Client: My starting design is an antibody Fv against 5-carboxymethyl-2-hydroxymuconate isomerase from Rhodospirillales. How does it sit?

Target: MPHCIVEYAAPLQNQINVSSLVDDLFSGMVDTGLFDPTTIKVRAVPSDHFKTGSDKQLYIHTTVKLLPGRSSQQKETLGQALMDIKAQALAGAAMLSVEVVDLSDAYFK

Starting design: VH: QITLKESGPTLVKPTQTLTLTCTFSGFSDFYSLRRVSWIRQPPGKALEWLALIGVRDKTSNNPSLKSRLTVTKDTSKNQVVLTMTNMDPVDTATYYCARQLLMSPDNYWGQGTLVTVSS VL: DIQMTQSPSSLSTSVGDRVTITCRASQGIRVLLAWYQQKPGKAPKLLIYEATSLASGVASRFSGSGSGTDFTFTISSLQPEDVATYFCQQLRIPPETFGQGTKLEIK

Folding the sequences together gives this model.
Amino acid sequence: MPHCIVEYAAPLQNQINVSSLVDDLFSGMVDTGLFDPTTIKVRAVPSDHFKTGSDKQLYIHTTVKLLPGRSSQQKETLGQALMDIKAQALAGAAMLSVEVVDLSDAYFK
Amino acid sequence: QITLKESGPTLVKPTQTLTLTCTFSGFSDFYSLRRVSWIRQPPGKALEWLALIGVRDKTSNNPSLKSRLTVTKDTSKNQVVLTMTNMDPVDTATYYCARQLLMSPDNYWGQGTLVTVSS
Amino acid sequence: DIQMTQSPSSLSTSVGDRVTITCRASQGIRVLLAWYQQKPGKAPKLLIYEATSLASGVASRFSGSGSGTDFTFTISSLQPEDVATYFCQQLRIPPETFGQGTKLEIK
């Protein structure tokens, strides 16, 4: 039941294909074998208002929320794989980050 | 459970094109044909990775074989197809298809098929 | 291309002995490494995935360790049925190359 949420500075949509990035992140999560592919959800959300510490630096942050039970190694490996996908898609256009966290026990479906 | 089986000719003449089919059975859905690799092993030698096809039909081919390799898939038939042009006796090997996920024990191989390339 | 250097190429030892096989990658592959057992005329069988994780149904005497470039495969107490050739494979960067193999025999 993983959720992959991409938050990006809105001007990035003029430099990269955000829909293709969503597809590549989905495929990357499928390739891990950690998840039932039918339960993976990936979405991208533009930030129209943002500020970073570096002047005019664009930023793109990705959060994966997954069911508890994966080891720290598994979460690190997943996060690094998604960073590689983002690095290729962005080609230096933005600062990148990925965080992998457990869903809370108050998760309802 | 998923099983994989390679099929195709066992004898090919030099310069001919080899076509091998990997058929999945036992379980089949839209995502069954993901991260499917072709791998070969010449008699008594190491395994050599040939190609990979992903869930969106994106392929990666071994650069040492250049444009000789084509991998396609047909989800409706649960098949992945390897085409290898300009066969040579050095290409004599057992050819395997495999589904290999990165972070799980999901790693299934076919039994392999020996392809001999000779006059 | 990432080269996988496997050592030793062959090994002959006794039942009950500890067996150690190494693979070294020419570039970092994190933990995206698998270990296989192959018996004559058969396809490889997965033993270890993600460098250290035991595959389903594989005996606990098999183990793997390492990350980055240096990896070790261990059989804690060799059994007669472990006579086979063993391979590593990196799965980080295509071509997803294999080590040349280690042929394991019993004295």

Consultant: The structures and binding effects here are all computed, not measured. H: and L: mark the binder's heavy and light chains, unprefixed residues are the target's, and numbering is sequential along each chain.

In CDR-H3, H:L102 and H:M103 make backbone-to-backbone hydrogen bonds with D31 and T32. CDR-H1 lies against F26, V30, D31, P37 and T38, while CDR-H2 reaches D23 and S27. The light chain meets the helix carrying T77, Q80 and D84.

Client: The first trial is H:R35Y, in CDR-H1, where the arginine rests against D31. What happens?

Consultant: It is expected to reduce affinity sharply. No reliable bound arrangement emerges, so I can only infer that a rigid, neutral ring substitutes poorly for a flexible, positive side chain beside this aspartate.

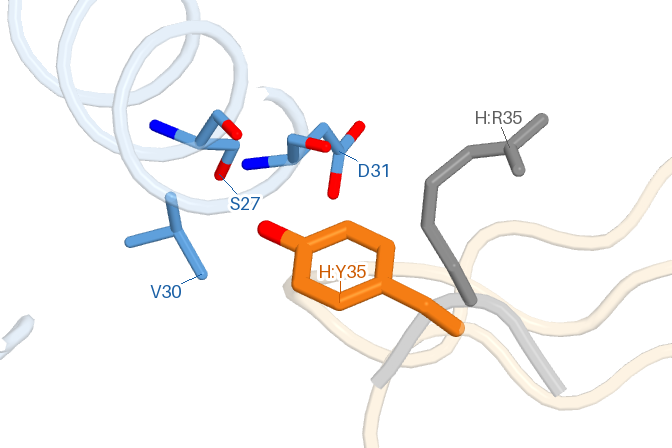
H:R35Y laid onto the earlier pose, with the old side chain gray, the new one orange and target residues S27, V30 and D31 blue. These views use one predicted model apiece and draw its polar contacts as dashes; the text goes by what most predictions agree on, which may be fewer bonds.

Client: What about H:L102K? The leucine touches D31 as well as bonding to its backbone.

Consultant: Predicted affinity hardly moves. Lysine keeps both interactions, plausibly because a backbone bond needs no particular side chain. Salt bridges to D23 and D84 disappear elsewhere without evident cost. The start remains the incumbent, the best design so far and the basis for each trial.

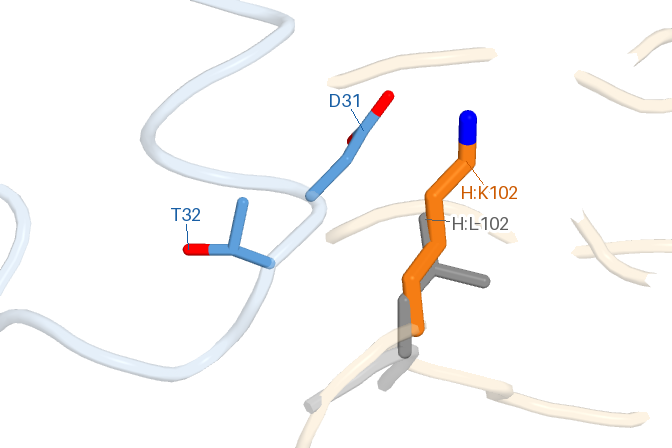
H:L102K beside target residues D31 and T32.

Client: In CDR-L2, L:E50S replaces a glutamate that hydrogen-bonds to T77.

Consultant: That is expected to leave affinity about the same. The shorter serine makes no lasting contact with the target, suggesting that the bond contributes little. The mutation is not kept.

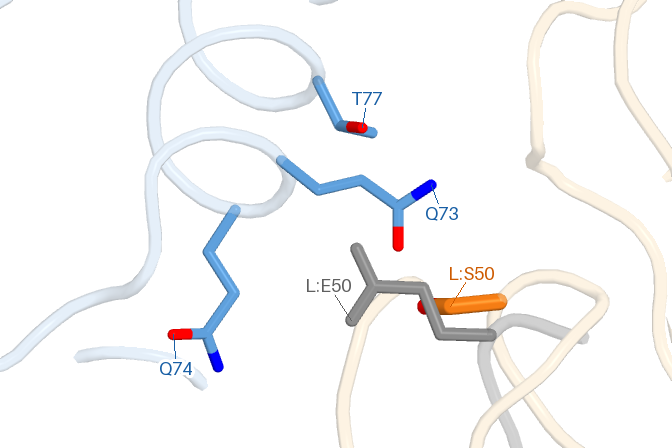
L:E50S near target residues Q73, Q74 and T77.

Client: And L:R30K? This CDR-L1 arginine lies against Q80, hydrogen-bonds to it and forms a salt bridge with D84.

Consultant: No real change in affinity is expected, so the incumbent stays. Lysine still touches Q80 but pairs with E76, perhaps trading one salt bridge for a comparable one.

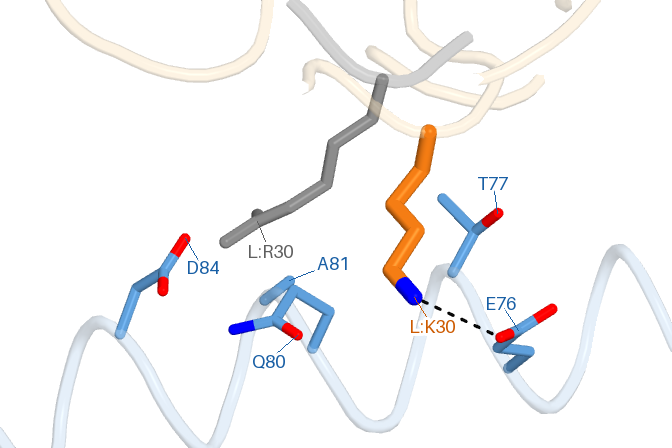
L:R30K among target residues E76, Q80 and D84.

Client: Suppose H:L102Y and H:M103H come together. Besides their backbone bonds, the leucine touches D31 and the methionine nestles among T32, L34, Q74 and T77.

Consultant: The pair is expected to reduce affinity greatly, and the binder cannot be placed with confidence. Two rings may crowd the loop, though this trial cannot separate their effects.

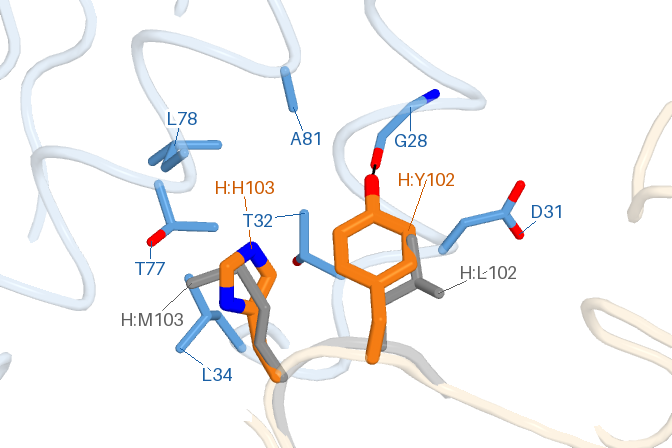
H:L102Y and H:M103H with target residues D31, T32, L34 and T77.

Client: How does L:L32Q fare? That CDR-L1 leucine only grazes T77.

Consultant: Affinity is expected to hold steady. Glutamine settles against T77 while L:R30 loses its salt bridge to D84, so the changes may offset each other. Leucine stays.

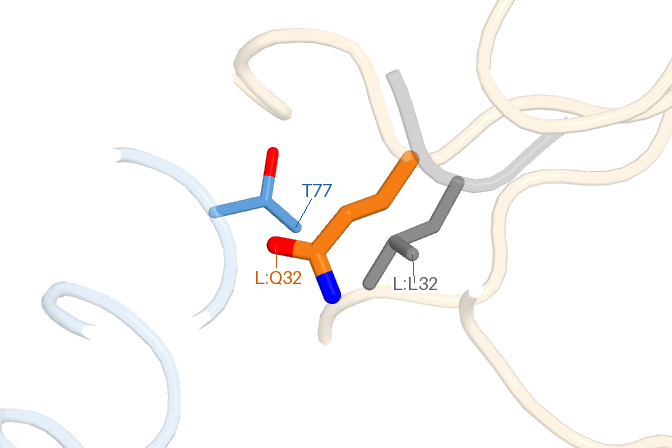
L:L32Q next to target residue T77.

Client: What does H:M103H do alone, in the methionine's niche between T32, L34, Q74 and T77?

Consultant: By itself it is expected to reduce affinity severely, again with no dependable pose. The earlier pair's drop therefore does not require the tyrosine. Histidine's stiff, polar ring probably cannot follow a partly hydrophobic niche as methionine does.

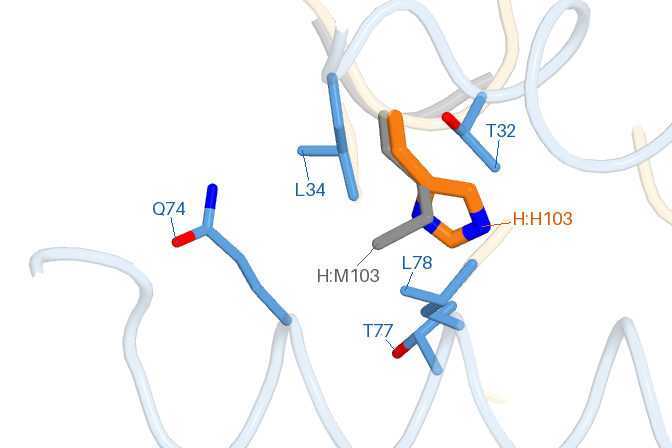
H:M103H laid onto the earlier pose among target residues T32, L34, Q74, T77 and L78.

Client: Take H:R35H with H:M103L, changing the arginine against D31 and that same methionine.

Consultant: A large reduction in affinity is expected, and there is no trustworthy complex to inspect. Leucine is hydrophobic but branched, so shape may matter, yet replacing the arginine could also account for the result.

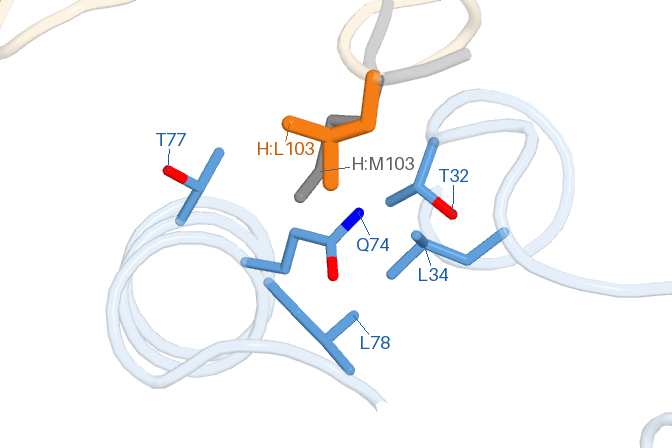
H:M103L amid target residues T32, L34, Q74, T77 and L78.

Client: And H:R35N alone, at that contact with D31?

Consultant: It is expected to reduce affinity, though less than tyrosine there. Asparagine touches D31 and even hydrogen-bonds to it, but neighboring H:R34 loses contact with V30. Arginine's reach or charge seems to matter more than an added bond. The start is still the incumbent.

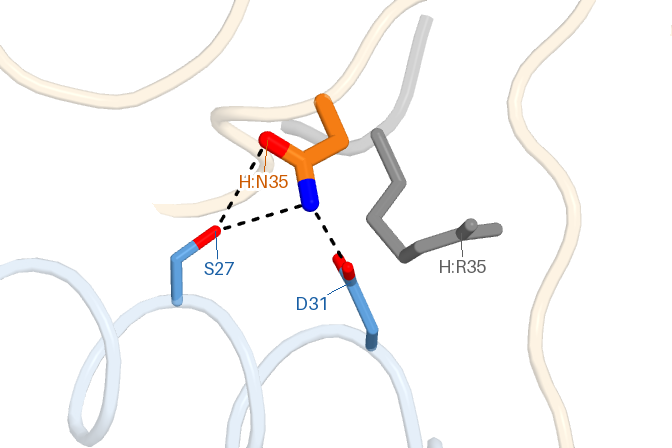
H:R35N near target residues S27 and D31, with the old binder laid onto the new pose.

Client: In CDR-H2, H:R56N replaces an arginine that leans on D23 and forms a salt bridge with it.

Consultant: This mutation is expected to enhance affinity, and the variant becomes the incumbent. Asparagine hydrogen-bonds to D24 and S27 and sits against S27, while H:V55 gains contact with V30. A short, neutral amide may let the loop fit this helix more closely.

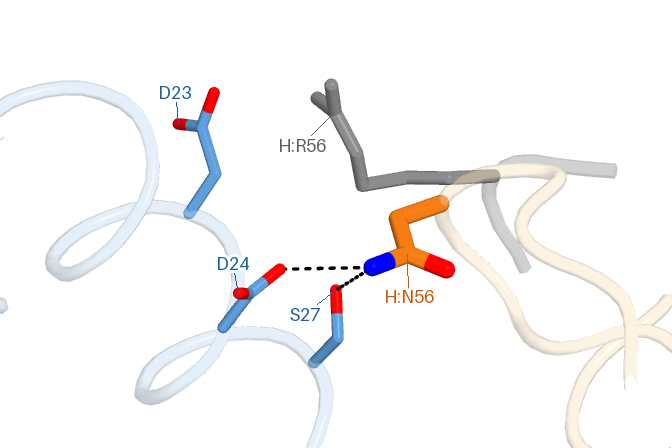
H:R56N beside target residues D23, D24 and S27.

Client: On that background, what of H:M103H plus L:V31Y? The methionine now touches L78 too, and the CDR-L1 valine just brushes T77.

Consultant: Together they are expected to reduce affinity steeply, leaving no convincing pose. That matches the other variants carrying this histidine, so it says little about the tyrosine.

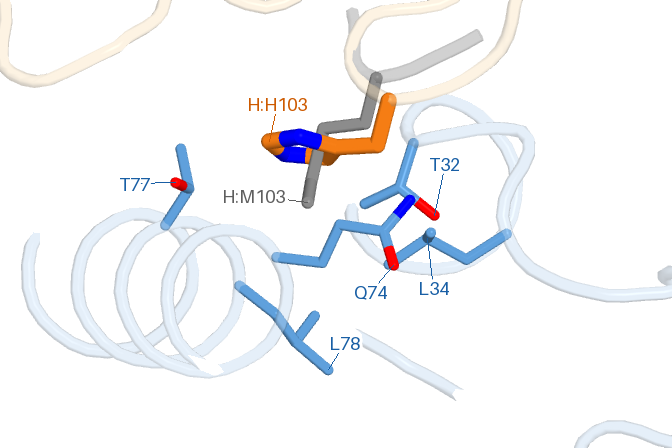
H:M103H surrounded by target residues T32, L34, Q74, T77 and L78.

Client: How about H:M103T in the same niche?

Consultant: Reduced affinity is expected, though less drastically than with histidine. Threonine keeps the backbone bond, adds another hydrogen bond to T32's backbone and touches T77, but loses the remaining packing. H:N56 also loses its bond to D24. Threonine is probably too short to fill the space, and methionine stays.

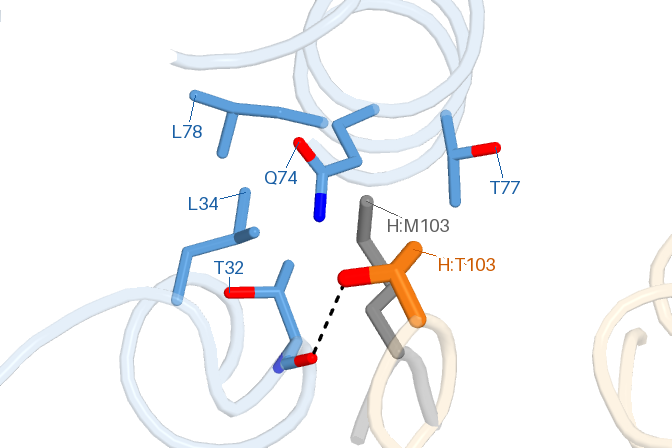
H:M103T with target residues T32, L34, Q74, T77 and L78.

Client: Consider H:Y31L with H:N56D. The CDR-H1 tyrosine covers F26, P37 and T38, and the asparagine bonds to D24 and S27.

Consultant: This combination is expected to reduce affinity and is dropped. Leucine reaches only P37, although H:F30 picks up T38. Aspartate keeps a bond to S27 but puts negative charge near D24. Lost coverage, repulsion or both could be responsible.

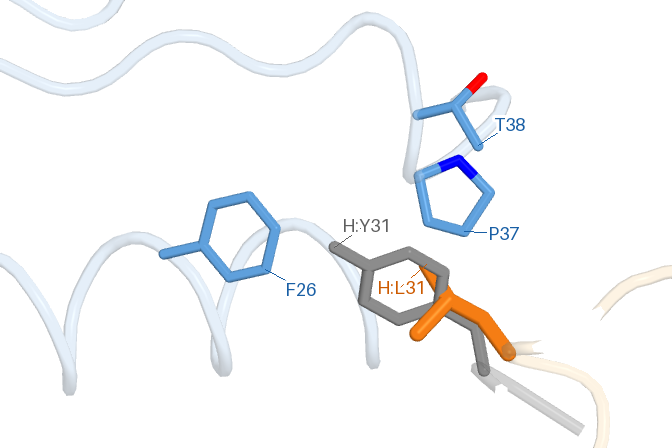
H:Y31L near target residues F26, P37 and T38.

Client: What follows from L:R30N? In the incumbent, the arginine touches Q80 and pairs with D84.

Consultant: Expected affinity is essentially unchanged, so the incumbent stands. Asparagine lies against T77 and Q80, L:R92 gains contact with Q80, and L:E50 loses its bond to T77. Positive charge appears dispensable at L:30.

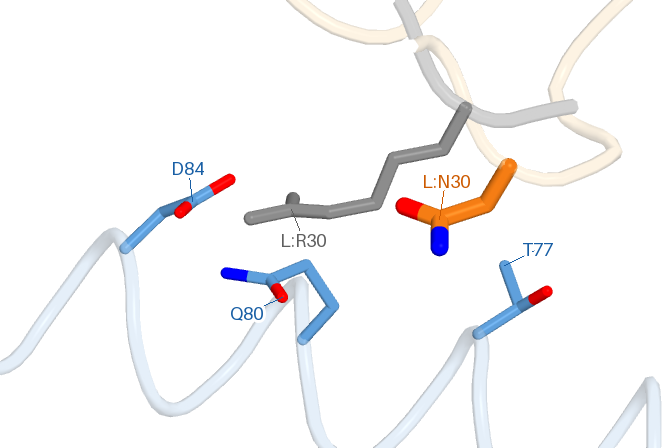
L:R30N alongside target residues T77, Q80 and D84.

Client: Another trial combines H:V55Y and L:R30L. The CDR-H2 valine touches S27 and V30, while the arginine meets Q80 and D84.

Consultant: The pair is expected to enhance affinity, and both mutations join the incumbent. Tyrosine spreads over F26, S27 and V30 and makes a backbone-mediated hydrogen bond with D31, as H:N56 now does with S27. Leucine rests on T77 and Q80, while the L:E50 bond to T77 goes. Broader packing on the helices is a plausible reason, but neither mutation can take sole credit.

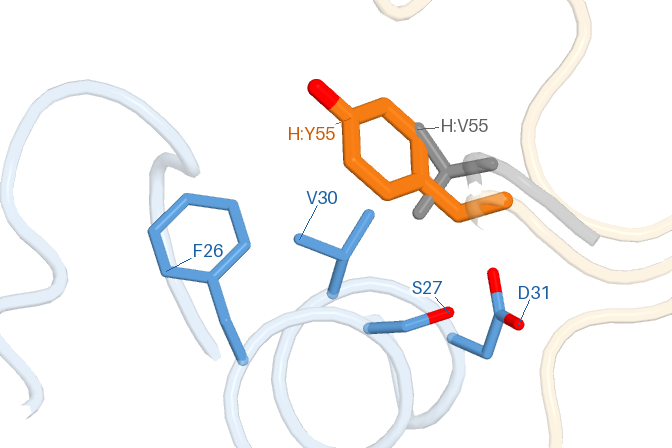
H:V55Y with target residues F26, S27, V30 and D31.

Client: And L:V31I? That valine now sits against Q73.

Consultant: Enhanced affinity is expected, so it is carried forward. Isoleucine touches Q73, Q74 and T77, and L:E50 gains a hydrogen bond to Q74. The extra carbon probably fills a small gap along the helix.

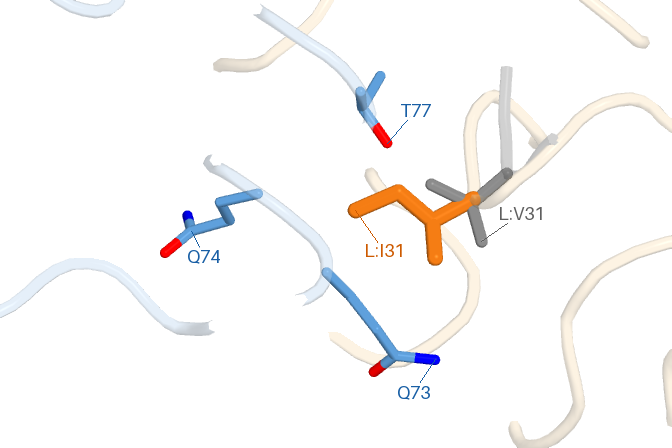
L:V31I beside target residues Q73, Q74 and T77.

Client: Which design comes out best overall?

Consultant: The one carrying H:V55Y, H:R56N, L:R30L and L:V31I. Together these are expected to enhance affinity greatly over the start, and the interface is modelled with confidence.

Its sequence is: VH: QITLKESGPTLVKPTQTLTLTCTFSGFSDFYSLRRVSWIRQPPGKALEWLALIGYNDKTSNNPSLKSRLTVTKDTSKNQVVLTMTNMDPVDTATYYCARQLLMSPDNYWGQGTLVTVSS VL: DIQMTQSPSSLSTSVGDRVTITCRASQGILILLAWYQQKPGKAPKLLIYEATSLASGVASRFSGSGSGTDFTFTISSLQPEDVATYFCQQLRIPPETFGQGTKLEIK

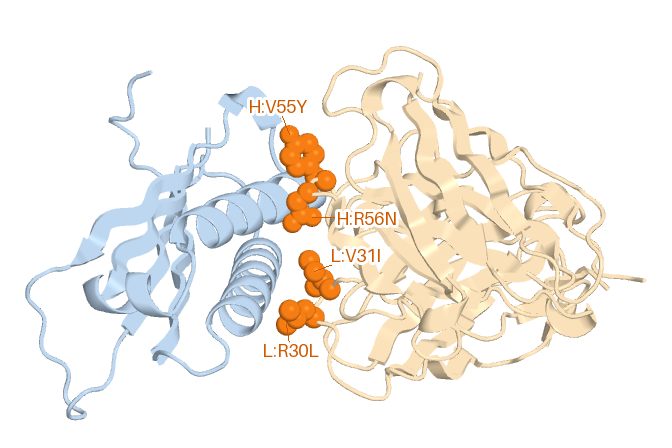
The whole final complex, with the target pale blue, the binder pale orange and side chains that differ from the start as orange spheres.

Client: So what does this target want from a binder?

Consultant: The predictions favor a CDR-H3 whose backbone pairs with D31 and T32, with long, flexible methionine at H:103 reaching L34, Q74 and T77, and arginine at H:35 against D31. Beside D24 and S27, they favor a short, neutral hydrogen-bonding side chain at H:56, and along the other helix, isoleucine at L:31. Aromatic rings at H:31 and H:55 and leucine at L:30 also belong to the preferred design, though that evidence comes from paired mutations.

They argue against histidine or threonine at H:103, tyrosine or asparagine at H:35, and probably negative charge facing D24. H:102, L:30, L:32 and L:50 tolerate the single mutations tried. Overall, close side-chain fit appears to matter more to predicted affinity than preserving every salt bridge.